# A nanobody at the edge of a ferredoxin sheet

An exposed β-strand poses a double problem for a binder. Its backbone offers hydrogen bonds that demand close alignment, while its side chains mix small nonpolar patches with charges that are costly to take out of water. Here the strand belongs to a bacterial ferredoxin, and the binder is a nanobody.

Target sequence: MPKLNFATSGKVLEVPENSNILRMSLRFDGELPNRCGGGVCGSCVCKIEEGTVDHIKVQERRKLGEEWLSKGYRLGCQAFINDEDVTISWNEEVTEEVKKRKLDHPKKKVTTTP

Starting nanobody: DVQLVESGGGLVQPGGSLRLSCAASGDISSFYVMGWYRQAPGKQRELVATIFDNGRLLYADSVKGRFTISRDNAKNTVYLQMNSLRPEDTAVYYCNAVDTSYGILGETYWGQGTLVTVSS

Structure prediction before any mutation:
């Protein structure tokens, strides 16, 4: 089973593939900040420090935008574990900045690459 | 029942270097991760560096290029080499380790901490 490392709290879990990051944090007290669970408020924002998670969701494109997505940030409520170990971190300064961010309209945030 | 003991802290001028050591009372080869955290007065504890059992390393952005984590399994010791120290690096530094052999939730161990002060 892949390991999910909540590096900021220093907790590590063995989790099934396709486990949701926020759900595992809630179940096992991983301490990831959260509020809505639906990809709107931004409270569960975390940085993927090591490993990969599933594809970026529309809610993440709207709330995080290219600014945060390009730095490896995801919303913990929208991200699922694949088959490899994952390490995440978070901090209050980033979380507060993301929470204040207005939702992007997809047309303005979709980057067309050559 | 693993105990972690940090050492090597002290007073150093800005731009100086220190090497922290974390000695474990047990075999560290079974830990999934070992790492260093720090807590400055009035601030939350933050991750500084992690070394994984497969040898991969992780650093906080604030210390990349200045700090190096390493480990010596024969001595059951993890090190943090801190170069180009700044006043904002002043904190109590804690060693941490997680053993994942006990089931779903890993067993986490913390040291008592060693003080690093960076001041002229």
């Amino acid at each position: 089973m892949p390991k999910l490392n909540f590096a900021t709290s220093g907790k590590v879990l063995e989790v099934p593939e396709n486990s949701n990051i926020l759900r595992m944090s809630l179940r096992f007290d991983g301490e990831l900040p959260n509020r809505c669970g639906g990809g709107v408020c931004g409270s569960c924002v975390c940085k993927i420090e090591e490993g990969t998670v599933d594809h970026i969701k529309v809610q993440e494109r709207r709330k995080l935008g290219e600014e945060w997505l390009s730095k490896g940030y995801r919303l913990g409520c929208q991200a699922f574990i694949n088959d490899e170990d994952v390490t995440i971190s978070w901090n209050e300064e980033v979380t507060e900045e993301v929470k204040k961010r207005k939702l992007d309209h997809p047309k303005k945030k979709v980057t067309t690459t050559p | 029942d693993v105990q972690l003991v940090e050492s090597g802290g002290g007073l150093v001028q800005p731009g100086g270097s220190l090497r922290l050591s974390c000695a474990a009372s047990g075999d560290i080869s079974s830990f999934y991760v070992m790492g260093w955290y720090r807590q400055a007065p009035g601030k939350q504890r933050e991750l500084v560096a992690t070394i994984f059992d497969n040898g991969r390393l992780l650093y906080a952005d604030s210390v990349k290029g200045r700090f190096t984590i390493s480990r010596d399994n024969a001595k059951n010791t993890v090190y943090l080499q801190m170069n180009s120290l700044r006043p904002e690096d002043t904190a109590v530094y804690y060693c941490n380790a997680v053993d994942t052999s006990y089931g779903i939730l890993g067993e986490t161990y913390w040291g008592q901490g060693t003080l690093v002060t960076v001041s002229s």

Residues are numbered sequentially along each chain, without an antibody numbering scheme. Nothing here is measured: the structures are predicted, and each effect comes from comparing computed interfaces.

At the start, the binder's CDR3 runs along the target's G10 to E14, CDR1 reaches the target's K3 and D85, and CDR2 faces its E49, E50 and T87. Each round changes the best design so far, called the parent.

## Round 1

T100Y, I104L and L105A all alter CDR3. T100 rests against the target's K3 and V12, L105 meets its L13, and I104 touches its F28 while pairing backbones with its E14. After these changes, the binder is predicted to show a large loss in affinity. It cannot be placed reliably, so its new contacts are unknown. Tyrosine may crowd one spot while alanine leaves another bare.

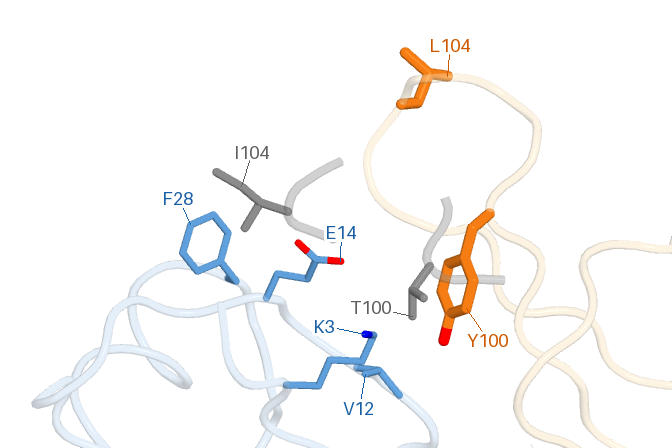
T100Y and I104L, overlaid on the parent's pose near the target's K3, V12, E14 and F28, with old side chains gray, new ones orange and target residues blue. The close-ups each come from a single predicted structure, whose polar contacts are dashed; only those that persist from model to model count as bonds in the text.

## Round 2

L57M alters a CDR2 residue that grazes the target's E50. In CDR3, V98I enlarges a contact with the target's V12, and T108P replaces a hydrogen-bond partner of its G10 backbone. When introduced, the changes severely impair predicted binding, leaving no dependable pose. Proline cannot donate a hydrogen bond and fits poorly in a strand, making it a plausible cause.

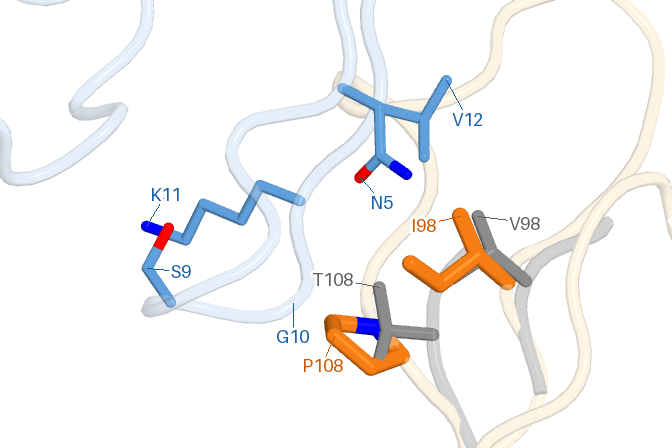
V98I and T108P, overlaid on the parent's pose near the target's N5 and S9 to V12.

## Round 3

T100D, I104L and L105W revisit the CDR3 residues that meet the target's K3 and V12, E14 and F28, and L13, respectively. The variant's modelled interaction loses much of the parent's strength, and its placement is uncertain. Aspartate might complement the target's lysine, but it would also put charge against a nonpolar valine.

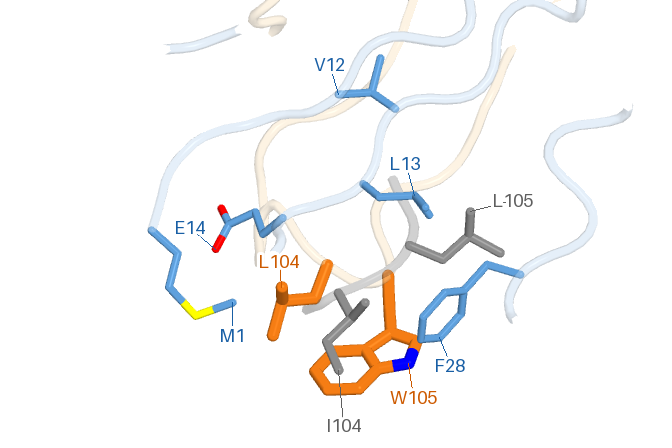
I104L and L105W, overlaid on the parent's pose near the target's M1, V12, L13, E14 and F28.

## Round 4

V33R replaces a CDR1 residue that brushes the target's N5 and V12. F52N removes a CDR2 ring lying against its E50 and T87, and T100E adds an acid beside its K3 and V12. With these changes, predicted binding comes out far weaker, with no settled arrangement. Surrounding the target's V12 with charged groups may cost too much lost hydration.

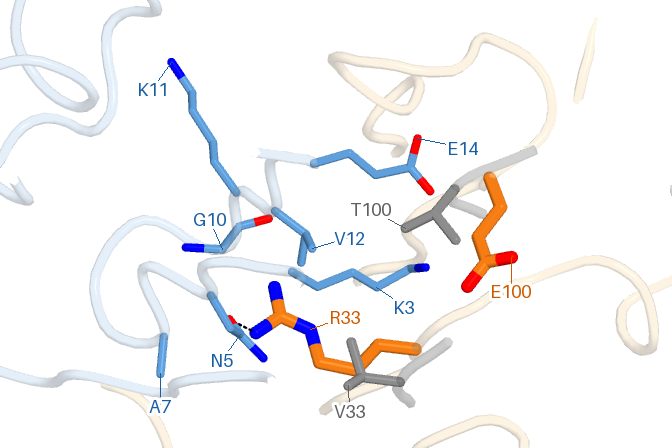
V33R and T100E with the target's K3, N5, A7, G10, K11, V12 and E14.

## Round 5

Y32W, V98G and I104L come next. Y32, in CDR1, covers the target's K3 and V12 and hydrogen-bonds to its D85; V98 also meets its V12, and I104 its E14 and F28. The expected affinity falls steeply, and the model finds no convincing pose. Losing both the tyrosine hydroxyl and the valine side chain could loosen the fit, though I104L has by now appeared repeatedly in weakened variants.

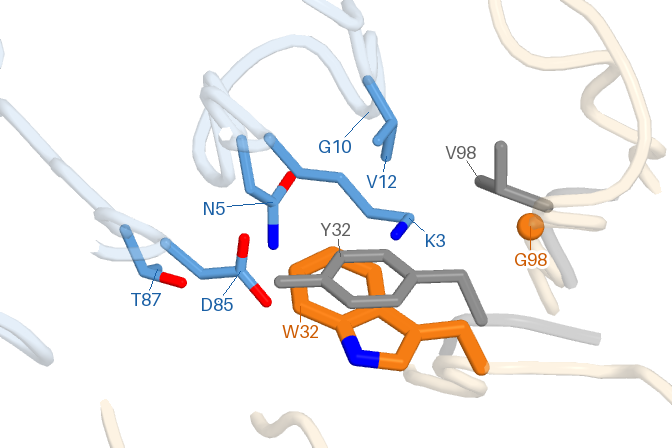
Y32W and V98G with the target's K3, N5, G10, V12, D85 and T87.

## Round 6

V33T makes the light contact with the target's N5 and V12 more polar. E107I replaces a CDR3 acid with no lasting partner, and T108N changes the residue bonded to the target's G10 backbone. These changes improve predicted binding, and the variant becomes the parent.

N108 keeps that bond, T33 only grazes the target's N5, and I107 finds no regular partner. Y32 loses its bond to the target's D85, and L105 its close fit with L13 on the target. The contacts do not explain the gain.

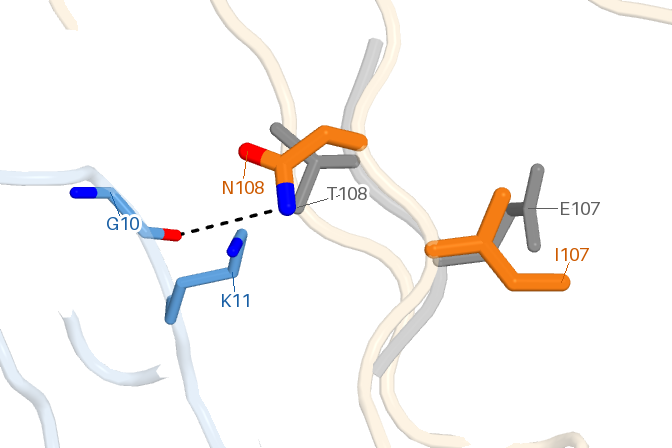
T108N and E107I with the target's G10 and K11.

## Round 7

T33I, V98L and G106M each add bulk. T33 skims the target's N5, V98 rests on its V12, and G106, in CDR3, pairs backbones with that same valine. The variant's computed interaction is far weaker than the parent's, and no trustworthy pose emerges. Together, the larger side chains may hold the backbones too far apart.

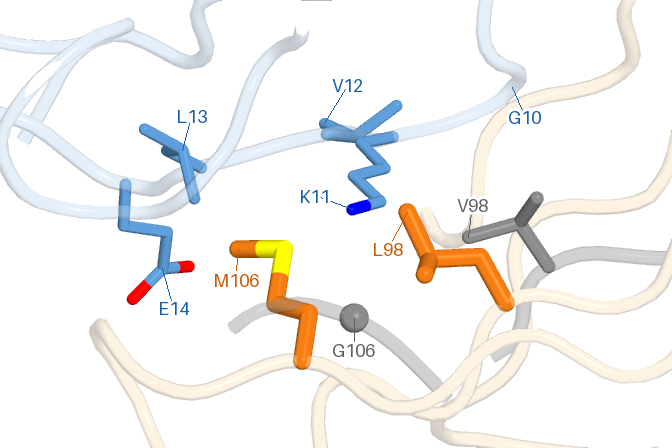
G106M and V98L with the target's G10 to E14.

## Round 8

Y32V removes the ring over the target's K3 and V12, L58Y enlarges the CDR2 contact with its E49, and G106I puts a branched side chain at the backbone pairing with its V12. With these changes, modelled binding comes out much weaker and the binding mode is unresolved. Lost cover at position 32 and crowding at 106 are both plausible causes.

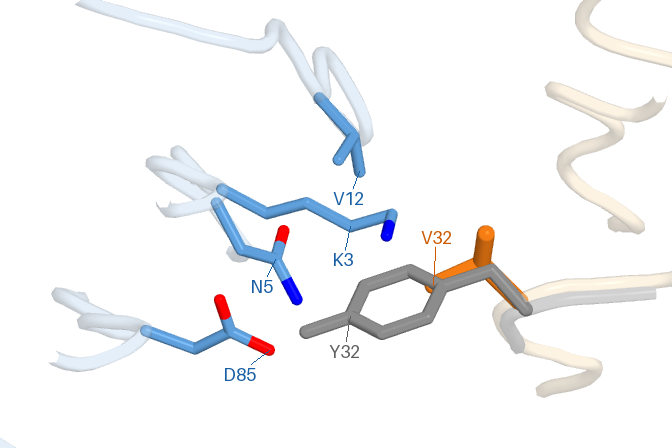
Y32V, overlaid on the parent's pose near the target's K3, N5, V12 and D85.

## Round 9

T100I alters the contact with the target's K3 and V12, G106S the pairing with its V12, and N108T the bond to its G10. After these changes, the binder is predicted to show roughly equal affinity, so the parent is retained.

I100 and T108 preserve their predecessors' contacts. S106 keeps the backbone pairing, touches the target's V12 and adds a side-chain hydrogen bond to its backbone. These modest replacements apparently fit, although extra contacts bring no clear net benefit.

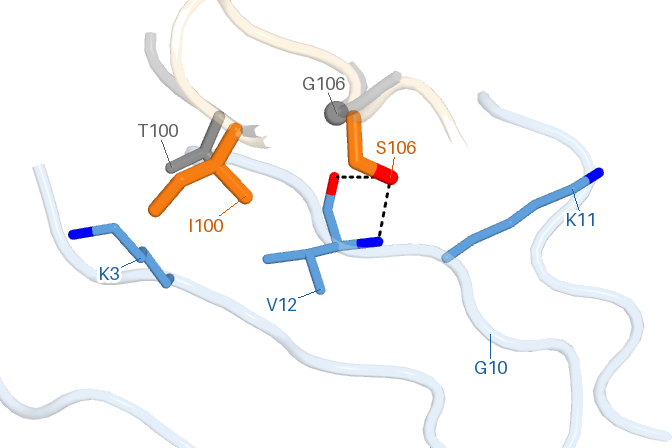
T100I and G106S with the target's K3, G10, K11 and V12.

## Round 10

Y32S, V98Y and G106H change residues that all meet the target's V12, with Y32 also covering its K3. When introduced, they sharply impair predicted binding, and the nanobody has no well-defined position. Rings at 98 and 106 probably cannot substitute for the ring removed at 32.

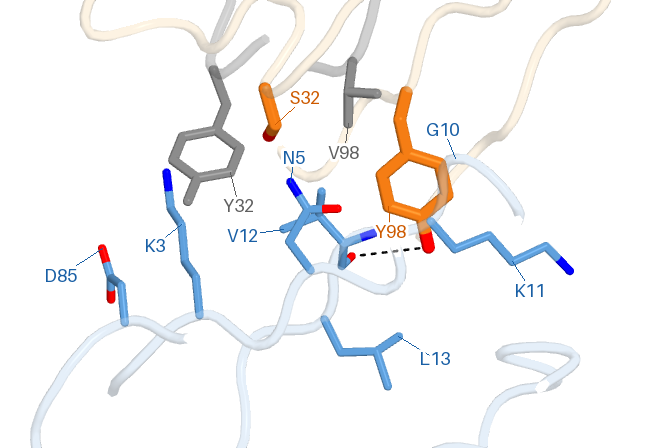
V98Y and Y32S with the target's K3, N5, G10 to L13 and D85.

## Round 11

Y32L and V98I reshape the contacts around the target's V12 and, for Y32, its K3. L58P replaces the leucine against its E49. The modelled interaction loses a great deal of strength, without a reliable pose. Nonpolar character alone may not suffice around the target's V12, or proline may distort CDR2.

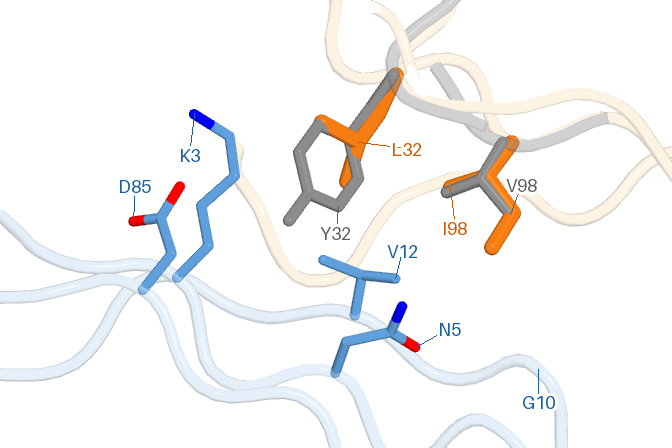
Y32L and V98I, overlaid on the parent's pose near the target's K3, N5, G10, V12 and D85.

## Round 12

F52L trims the ring against the target's T87, and N54R adds charge at a CDR2 position with no regular contact. L105M replaces a leucine now only brushing the target's V12, L13 and F28. With these changes, predicted binding comes out stronger, and this variant becomes the parent.

L52 meets the target's E50 and T87, M105 settles against its F28, and R54 has no fixed partner. Y32 regains its bond to the target's D85, although the binder's D53 now approaches that acid and its D61 loses a salt bridge to the target's K47. Flexible methionine may reach the aromatic ring better, but its contribution is not isolated.

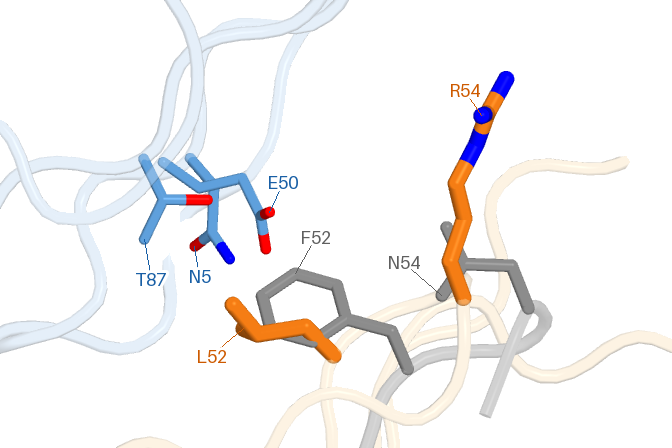
F52L and N54R with the target's N5, E50 and T87.

## Round 13

Y32S and V98G shrink the side chains over the target's V12, with Y32 also serving its K3 and D85. R56Y replaces a CDR2 arginine now barely reaching its E50. After these changes, the binder is predicted to show a large loss in affinity.

S32 touches and hydrogen-bonds to the target's K3, Y56 lies against its E50, and G98 hardly reaches its V12. The binder's D53 gains a salt bridge to the target's K3, and its N96 bonds to the target's G10. However, G106 loses its backbone pairing, and T100 leaves the target's K3. New polar contacts seem unable to compensate for uncovering the target's V12.

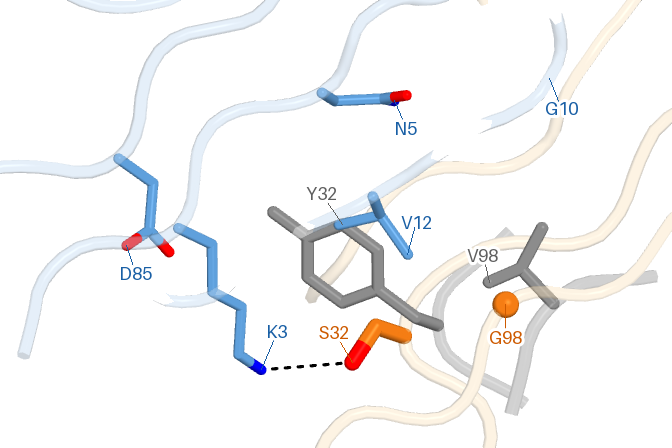
Y32S and V98G with the target's K3, N5, G10, V12 and D85.

## Round 14

L58S shortens the contact with the target's E49, V98Y enlarges that with its V12, and M105L restores leucine beside its F28. The changes greatly impair computed binding and leave the pose in doubt. Earlier parents accommodate L105, so suspicion falls more on the bulky Y98 or the small S58.

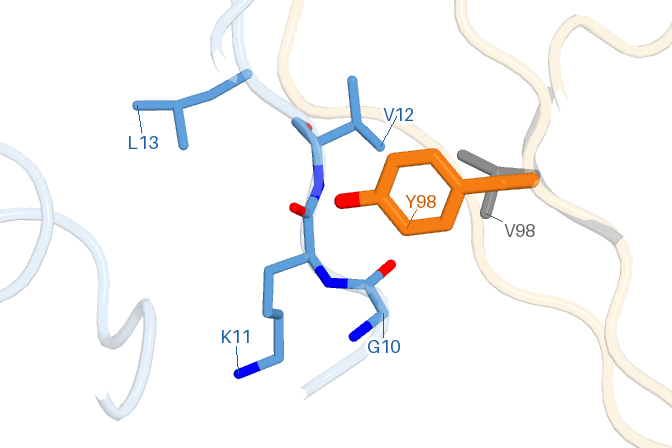
V98Y, overlaid on the parent's pose near the target's G10 to L13.

## Round 15

R56Y and L58N alter the residues facing the target's E50 and E49, while G106F adds a ring at the pairing with its V12. The predicted interaction loses much of its strength, and no credible placement is found. Phenylalanine may obstruct the strand, consistent with the other large residues tried at 106.

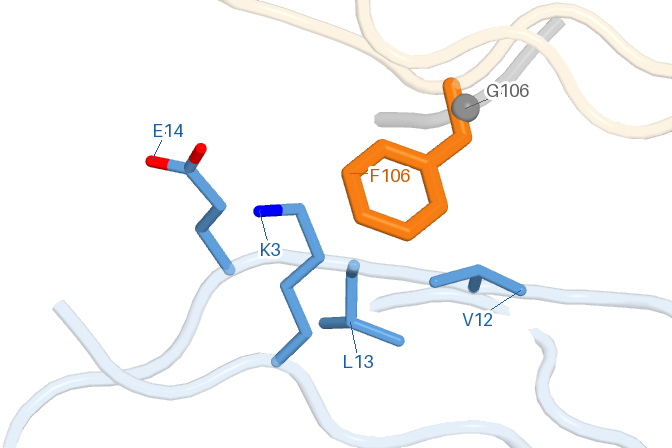
G106F, overlaid on the parent's pose near the target's K3, V12, L13 and E14.

## Round 16

Y32W replaces the tyrosine serving the target's K3, V12 and D85. D53E lengthens the CDR2 acid near its D85, and R56Y alters the faint contact with its E50. With these changes, modelled binding comes out far weaker.

W32 spreads over the target's K3, N5 and V12 but makes no bond to its D85. E53 has no lasting contact, and Y56 rests on the target's E50. The missing bond is at most a partial explanation, since the round 6 design improves without it.

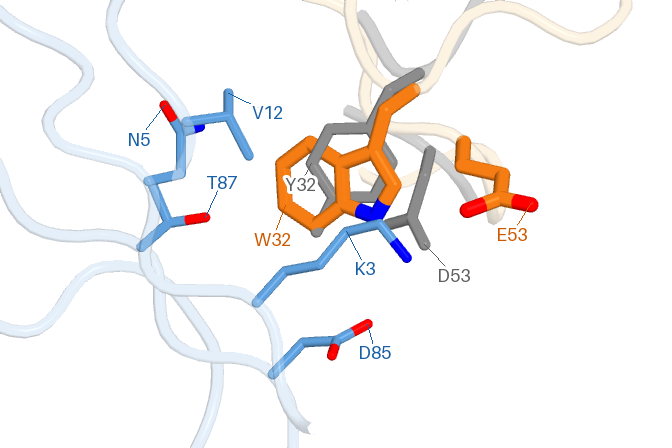
Y32W and D53E with the target's K3, N5, V12, D85 and T87.

## Round 17

L57P changes a residue with no persistent target contact. G106S and N108T alter those bonded to the target's V12 and G10 backbones. After these changes, the binder is predicted to show a steep loss in affinity.

T108 keeps its bond. S106 touches the target's V12 and bonds to its backbone, but the backbone-to-backbone pairing disappears, and L52 leaves the target's E50. Because S106 and T108 are tolerated in round 9, albeit in another parent, a proline-induced distortion is the likelier cause, even though P57 stays clear of the target.

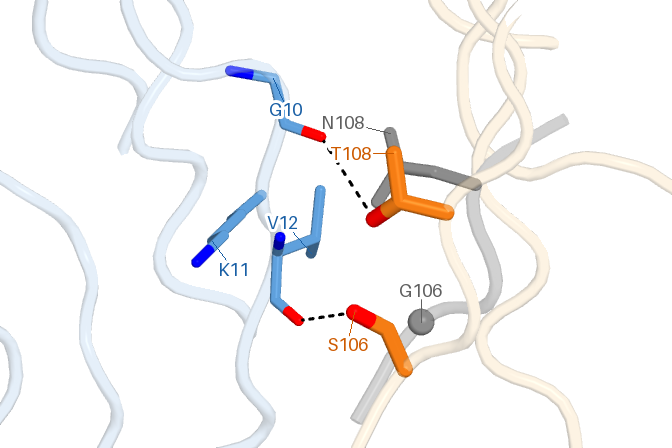
N108T and G106S with the target's G10, K11 and V12.

## Round 18

S30R adds charge at a CDR1 position without a regular partner, T33V restores valine near the target's N5, and R56Q neutralizes the residue grazing its E50. When introduced, these changes improve predicted binding, and they are carried forward.

Q56 fits against the target's E50 as L52 withdraws from it. V33 brushes the target's N5 and V12, R30 remains unpartnered, and D53 no longer lies close to the target's D85. A closer fit at 56 and less repulsion between acids may both help.

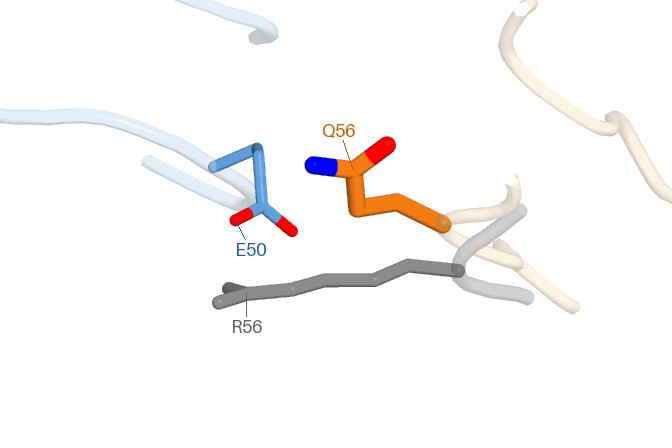
R56Q with the target's E50.

## Round 19

Y32Q replaces the ring at the target's K3, V12 and D85, while G106Y and N108V change the partners of its V12 and G10 backbones. The variant's computed interaction is far weaker than the parent's, with no secure pose. Lost aromatic cover, crowding at 106 and a side chain unable to hydrogen-bond at 108 could each contribute.

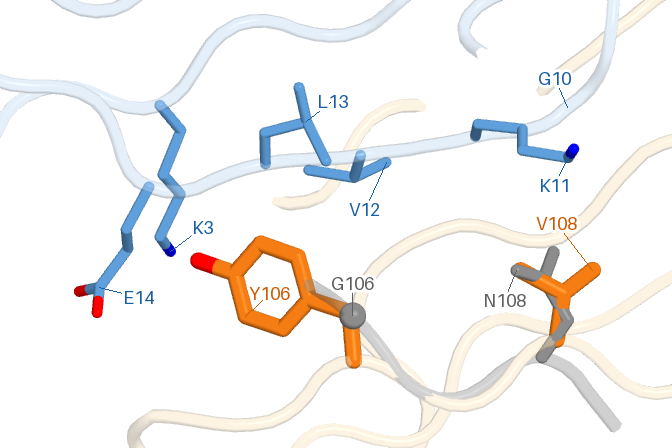
G106Y and N108V with the target's K3 and G10 to E14.

## The resulting design

The round 18 design is the best overall, with a confidently modelled interface and predicted binding far stronger than at the start. It carries S30R, F52L, N54R, R56Q, L105M, E107I and T108N.

Final nanobody: DVQLVESGGGLVQPGGSLRLSCAASGDISRFYVMGWYRQAPGKQRELVATILDRGQLLYADSVKGRFTISRDNAKNTVYLQMNSLRPEDTAVYYCNAVDTSYGIMGINYWGQGTLVTVSS

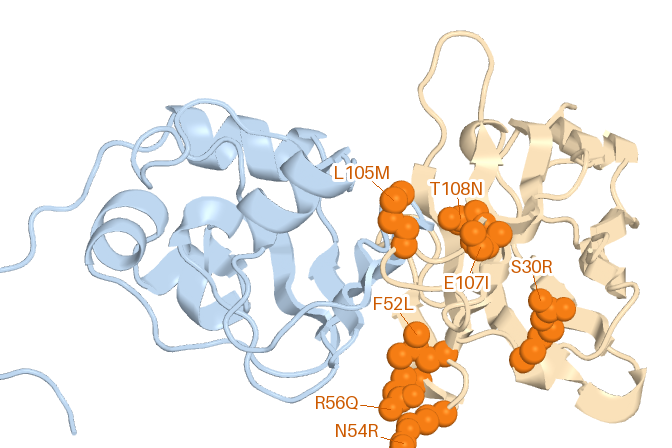
The final complex, with the target pale blue, the binder pale orange and side chains that differ from the start as orange spheres.

## What this target wants

The predictions favor a CDR3 held close to the target's strand, with the binder's I104 and G106 pairing backbones with the target's E14 and V12. Position 106 suits glycine, or sometimes serine, and position 108 suits asparagine or threonine, which bond to the target's G10 backbone. In the framework, the binder's Y37 bonds to the backbone of the target's A7.

Around the target's V12, they favor tyrosine at binder position 32, valine at 98, and a compact, uncharged threonine or isoleucine at 100. Isoleucine at 104 and methionine at 105 supply nonpolar surface for the target's F28. In CDR2, L58 and Q56 fit against the target's E49 and E50 without needing salt bridges.

The predictions disfavor bulk at 106, any tested replacement of Y32, V98 or L58, acids at 100, tyrosine at 56, leucine at 104, and proline at 57, 58 or 108. Since changes always come in groups, these are patterns rather than isolated effects. Overall, the favored designs preserve the close fit around the target's V12 and adjust the residues at its margins.